# Nanobody mutations against SpoVG

Target, bacterial septation protein SpoVG: MVNQNNGVEVLRLHRLSGESNLKAFCDVSFAGVFIVKGIKVVEGKNGLFVSMPSEKGKDGKWYNTAHPLTKEFRESLNEVVLQAYEEEK

Starting nanobody (VHH): QVQLVESGGGLVQAGGTLKLSCAASGSISGLLVMAWYRQAPGKQRELVASISKGGIIYYADSVKGRFTISKDNAENTLYLRMNSLKPEDTAVYYCKARIMRGRRIPAYWGQGTQVTVSS

The two are predicted to dock like this:
Amino acid sequence: MVNQNNGVEVLRLHRLSGESNLKAFCDVSFAGVFIVKGIKVVEGKNGLFVSMPSEKGKDGKWYNTAHPLTKEFRESLNEVVLQAYEEEK
Amino acid sequence: QVQLVESGGGLVQAGGTLKLSCAASGSISGLLVMAWYRQAPGKQRELVASISKGGIIYYADSVKGRFTISKDNAENTLYLRMNSLKPEDTAVYYCKARIMRGRRIPAYWGQGTQVTVSS
Repeated sequence: MVNQNNGVEVLRLHRLSGESNLKAFCDVSFAGVFIVKGIKVVEGKNGLFVSMPSEKGKDGKWYNTAHPLTKEFRESLNEVVLQAYEEEK
Repeated sequence: QVQLVESGGGLVQAGGTLKLSCAASGSISGLLVMAWYRQAPGKQRELVASISKGGIIYYADSVKGRFTISKDNAENTLYLRMNSLKPEDTAVYYCKARIMRGRRIPAYWGQGTQVTVSS
């Protein structure tokens, strides 16, 4: 079996309690040399969504401040975040 | 559109071995993580083991060293080999799959298979 995480590792996951679909925040390391903080786990009736950190622009729209550039990397990020989220139950 | 079918449960004596299978079929491209959960009477459903597409494996502390999760990618089948079974392993065991659908990752569940360990 081959481990393929593209150097993506969850460093910390903080679960939220309550009724909202926002279930957790997490910090993710890339290649051991770069960290992205404030990645969110959102879970609702349509499934889990890994939400990238974002800021509200002057136009009122939300803009990601970090995001995967390739589908393959997005899959790797989703994979490690989802597995970490489910482990801490 | 997605079906997960567990099998291999049954009654076994303490110290015994069982091998559970979960066959996944239907619209399963995008599968990211498969897992075994269990629920004993009066208890919350708990994660037992998981295996990701990239091969990252997790075991709950209560089963480390006794259970082995694996999957056959060609047959889309998840396995759980349970050795050194104890009465406290008695539960309904459920297969779970997380499958990427666009940016969402819904969970799909099997209907469960009963494992009973007698002393």

The site was an acidic helical face of the target (R74, E75, N78, E79, L82, Q83, E86, E87), with strand residues L48 and F49 and nearby loops. The starting nanobody's CDR2 lay against target E79 and Q83, while CDR3 ran along target L48 and F49 and offered K96 and R98 to target E86.

All structures and effects on binding were computed predictions, not measurements. Each step mutated the incumbent, the best design so far. Residues belong to the nanobody unless marked as the target's, and numbering is sequential, not an antibody scheme.

## Step 1: V33I, I56R, Y58F, I105Y

Predicted affinity increased, and this design became the incumbent. In CDR1, the longer I33 reached target Q83 as well as L82. In CDR2, R56 added a salt bridge to target E87, against which F58 packed as the tyrosine had. In CDR3, Y105 kept the backbone hydrogen bond to target L48 and added a hydrogen bond to target N78. Framework Y37 gained one to target E86, while K53 lost its salt bridge to target E75. The new polar contacts plausibly helped, but no mutation could be credited alone.

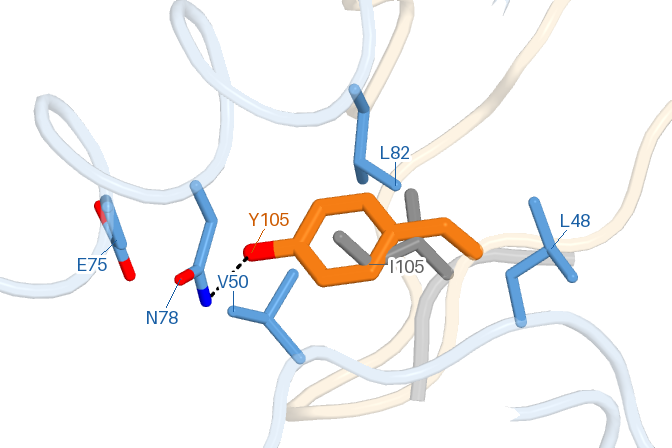
I105Y near target L48, N78 and L82, with the old side chain gray, the new one orange and target residues blue. Throughout, dashed lines are the polar contacts of just the one model drawn; the text follows the consensus of the predictions, so the two can differ.

## Step 2: R98V, R104P

Predicted binding was greatly reduced, and no reliable complex emerged. In CDR3, R98 had formed a salt bridge with target E86 and touched target L48 and L82, while R104 had rested on target N46 and F49. Valine cannot form that bridge, and proline may have distorted the loop.

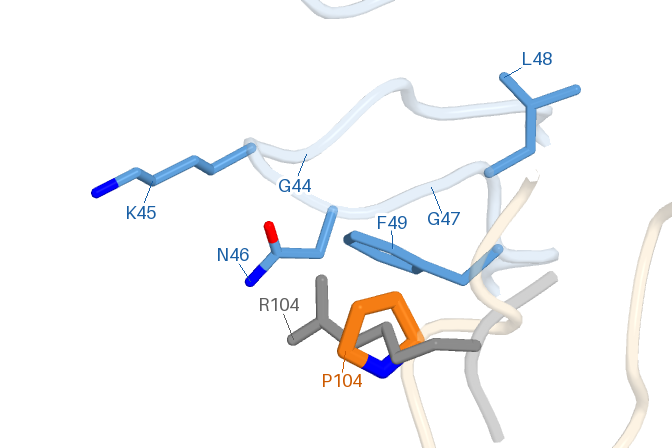
R104P beside target N46, L48 and F49.

## Step 3: S52Y, R56Y

These CDR2 mutations were predicted to be very harmful. Y52 exchanged serine's hydrogen bond to target E79 for bonds to target E87 and the Q83 backbone. Y56 only grazed the target, losing the E87 salt bridge. I33 and S50 also lost contacts, suggesting that the bulky rings had shifted the interface.

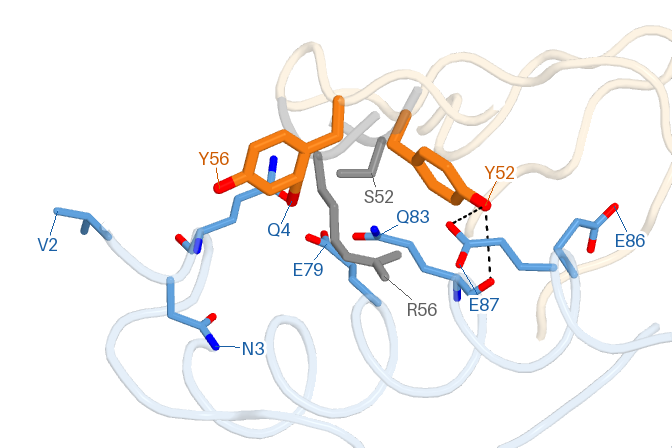
S52Y and R56Y near target E79, Q83 and E87.

## Step 4: F58Y, Y105I

Predicted affinity decreased with these two reversions. Y58 still packed against target E87, but I105 lacked tyrosine's hydrogen bond to target N78, and Y37 lost its bond to target E86. The restored salt bridge from K53 to target E75 apparently did not compensate.

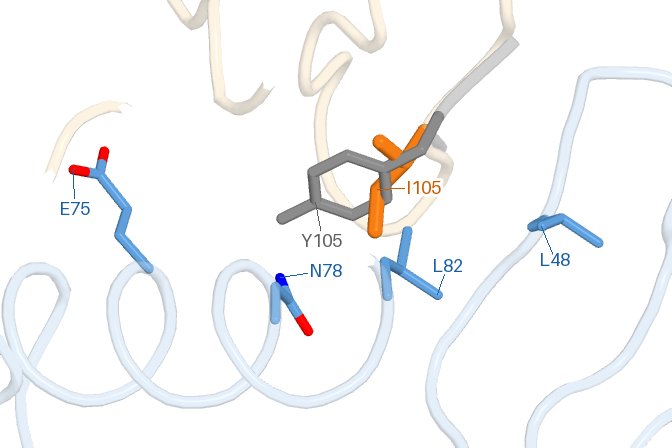
Y105I near target L48, N78 and L82.

## Step 5: S50T, G54S

Predicted binding was improved, and both CDR2 mutations joined the incumbent. T50 kept the hydrogen bond to target Q83 and, one methyl larger, packed against target E86. S54 kept glycine's backbone bond to target E79 and added hydrogen bonds to target N5 and E79. These small additions seemed to extend the interface without disturbing it.

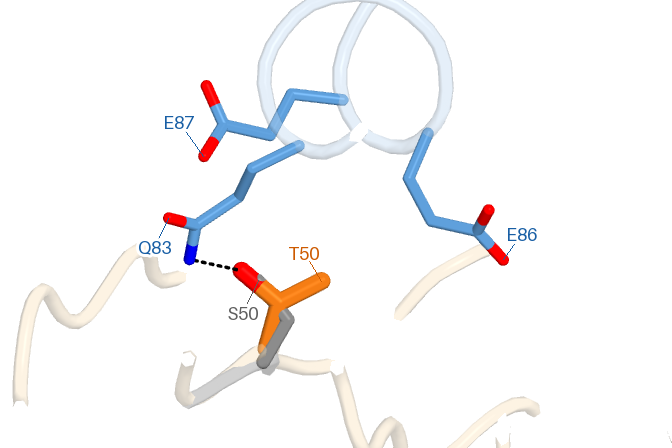
S50T beside target Q83, E86 and E87.

## Step 6: S52F, Y105F

Predicted affinity fell sharply, and the nanobody could not be placed with confidence. S52 had hydrogen-bonded to target E79 and Q83, and Y105 to target N78. Phenylalanine has no hydroxyl for either role, and its ring probably crowded position 52.

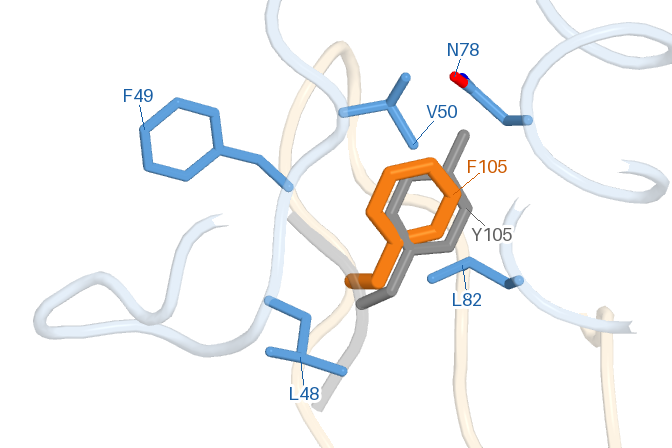
Y105F near target L48, N78 and L82.

## Step 7: S54K, R56T, R98W, R104F

This set was predicted to be very harmful, leaving no dependable binding mode. It removed the S54 hydroxyl and the arginines that paired with target E87 and E86. Lysine at 54 might have suited the acidic surface, but any benefit was undetectable among these losses.

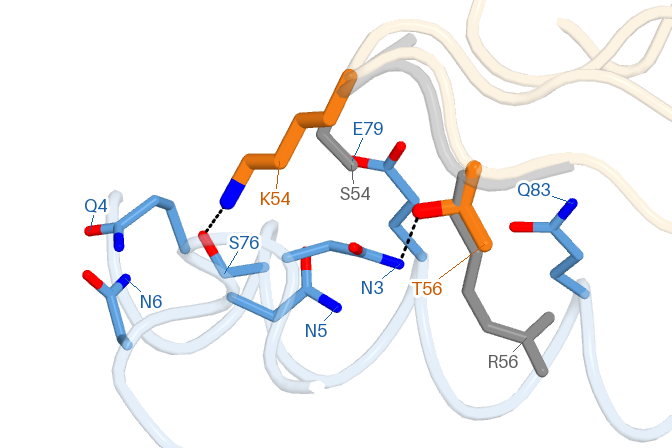
S54K and R56T near target N5, E79 and Q83.

## Step 8: S54G, R103P

Predicted binding was reduced. G54 retained only the backbone bond to target E79. In CDR3, P103 removed a like-charge pairing with target R74 but also the packing against it, and Y105 lost its packing on target L48. The result fitted a useful role for the S54 hydroxyl, though proline could also have been responsible.

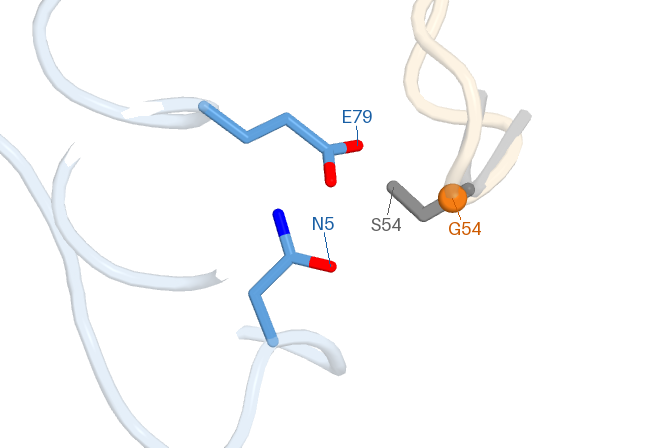
S54G beside target N5 and E79.

## Step 9: I33P, R56W, Y105R, P106T

Predicted affinity decreased greatly, with no trustworthy complex to inspect. I33 and Y105 had both covered target L82, and R56 had paired with target E87. Proline in CDR1 and a charge beside that leucine were plausible liabilities. P106 had made little contact.

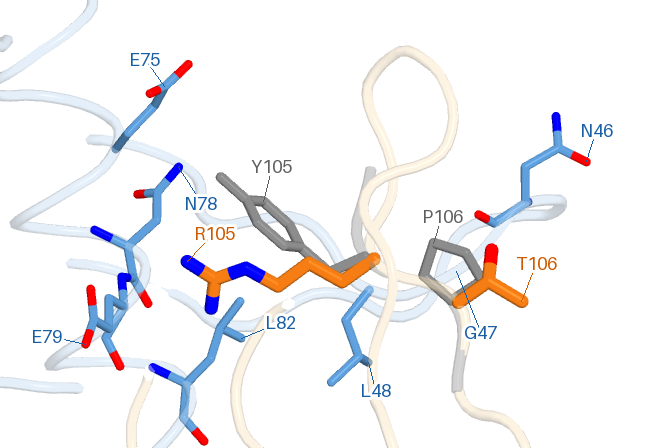
Y105R and P106T, overlaid on the incumbent's pose, near target G47, L48, N78 and L82.

## Step 10: T50I, K96I

The two isoleucines were predicted to be very harmful. I50 packed against target Q83 and E86 but lost the hydrogen bond to the former. I96 had no stable contact, whereas lysine had formed a salt bridge with target E86. This polar patch appeared to need polar partners.

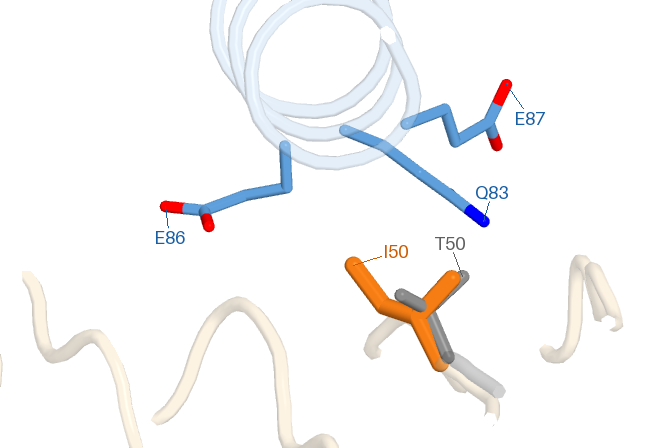
T50I beside target Q83, E86 and E87.

## Step 11: I33V, T50S, F58Y, Y105I

With these reversions, predicted affinity decreased. V33 no longer reached target Q83, S50 lost its packing on target E86, and I105 lost both the hydrogen bond to target N78 and the packing on target L82. Y58 still met target E87. As in step 4, Y37 lost its bond to target E86.

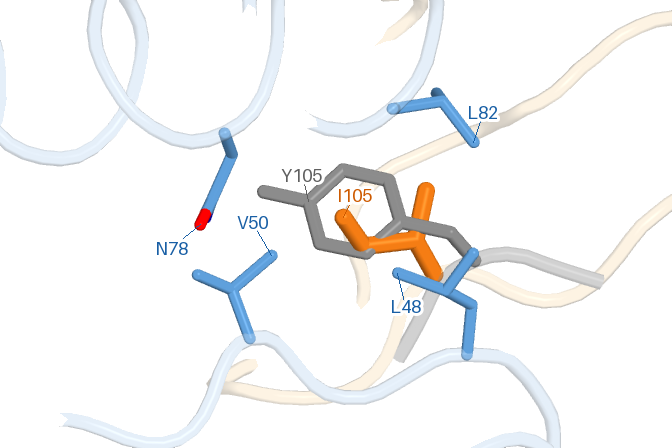
Y105I near target L48, N78 and L82.

## Step 12: I51K, R103K

Predicted binding was essentially unchanged, so the incumbent stayed. Position 51 in CDR2 only brushed target Q83 with either side chain. K103 still packed against target R74 and also touched target F49. A peripheral position and a conservative swap probably explained the tolerance.

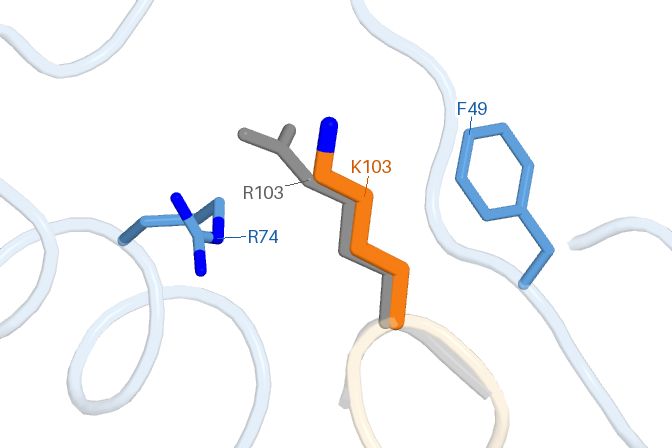
R103K beside target F49 and R74.

## Step 13: R56K, Y105I

Predicted binding was greatly reduced. K56 kept the contacts with target Q83 but, although still positive, lost the salt bridge to target E87. Arginine's longer reach may have mattered. I105 again lacked the hydrogen bond to target N78, and Y37, T50 and K96 all lost packing on target E86.

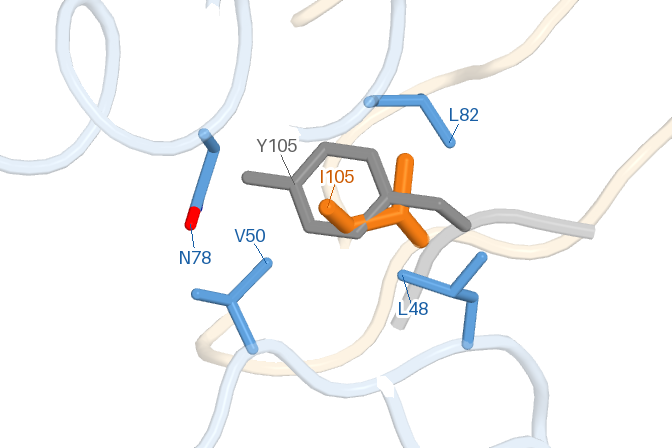
Y105I with target L48, V50, N78 and L82.

## Step 14: L32A, S52K, I57T, K96E

Predicted affinity dropped steeply, and the complex became uncertain. L32 and S52 had both contacted target E79, while I57 had contributed little contact. Likely problems were a long side chain at 52 and the charge reversal at 96, which would repel target E86.

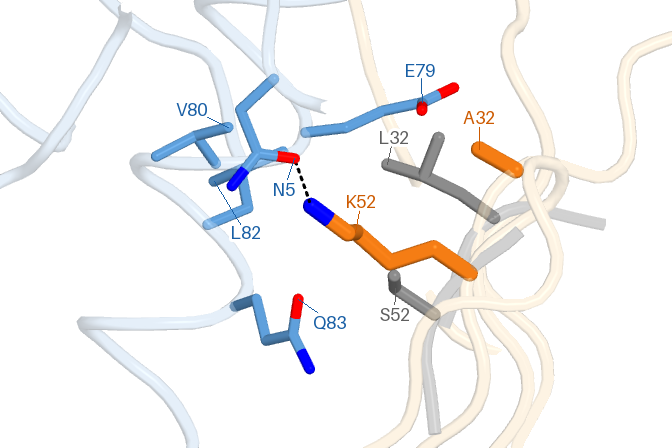
S52K and L32A near target E79, L82 and Q83.

## Step 15: I33M, R103Q

This pair was predicted to be harmful. M33 kept the packing on target L82 and Q83 and reached target E86, while Q103 touched target R74 without the like charge. Framework L47 lost packing on target E87, and T50 on target E86, but the contacts did not clearly explain the decline.

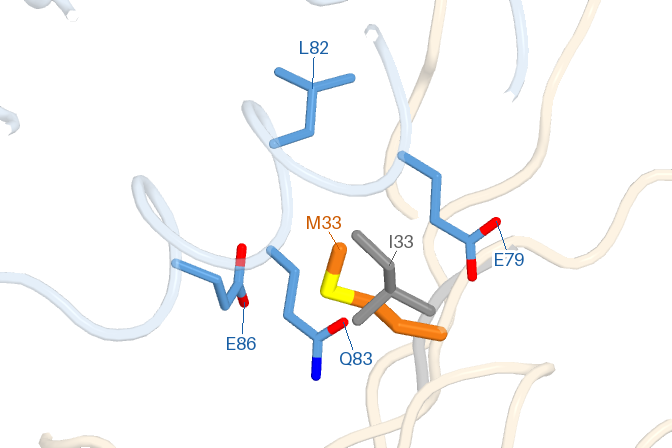
I33M near target L82, Q83 and E86.

## Step 16: S54E, R56D

Predicted binding was greatly reduced. E54 lost the hydrogen bonds to target N5 and E79, D56 lost the salt bridge to target E87, and T50 lost its bond to target Q83. Two new carboxylates facing an acidic helix probably repelled it.

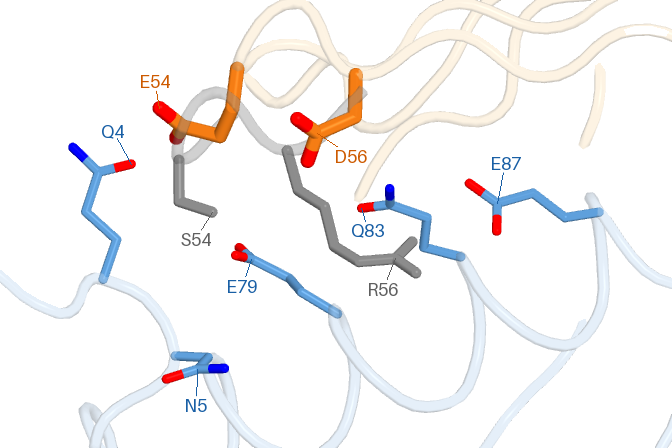
S54E and R56D near target N5, E79, Q83 and E87.

## Step 17: I51T, S52R, K53V, S54I

These CDR2 mutations were predicted to be very harmful, and no credible complex remained. I51 and K53 had hardly touched the target, so the serines, both hydrogen-bonded to target E79, were the likelier losses. Arginine offered a complementary charge at 52 but may have been too large.

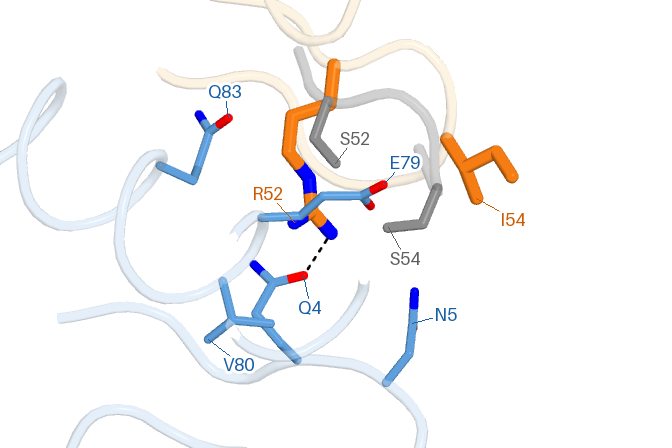
S52R and S54I near target N5, E79 and Q83.

## The resulting design

The best design came from step 5 and carried V33I, S50T, G54S, I56R, Y58F and I105Y. Its interface was confidently modelled, and its predicted binding was far better than the starting nanobody's.

Final sequence: QVQLVESGGGLVQAGGTLKLSCAASGSISGLLIMAWYRQAPGKQRELVATISKSGRIFYADSVKGRFTISKDNAENTLYLRMNSLKPEDTAVYYCKARIMRGRRYPAYWGQGTQVTVSS

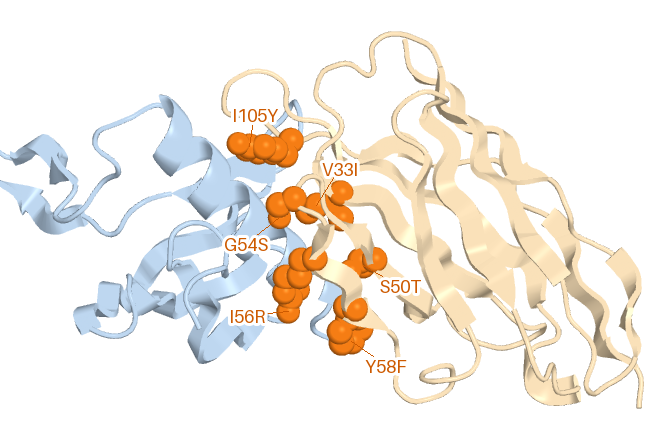
The whole final complex, with the target pale blue, the nanobody pale orange and side chains differing from the start as orange spheres.

## What the predictions favored

Because mutations were always made together, preferences at single positions were inferences. The predictions favored positive partners for the acidic helix: K96 and R98 for target E86, and arginine at 56 for target E87. They favored small hydroxyl side chains at 50, 52 and 54, hydrogen-bonding to target Q83, E79 and N5. I33 and Y105 covered target L82, with Y105 also bonding to target N78 and the L48 backbone. F58 and framework Y37 and L47 completed the contacts around target E86 and E87.

Lysines at 51 and 103 were tolerated together. The changes to avoid, on these predictions, were large side chains at 52, acidic residues at 54, 56 or 96, loss of the salt bridges, and replacement of Y105.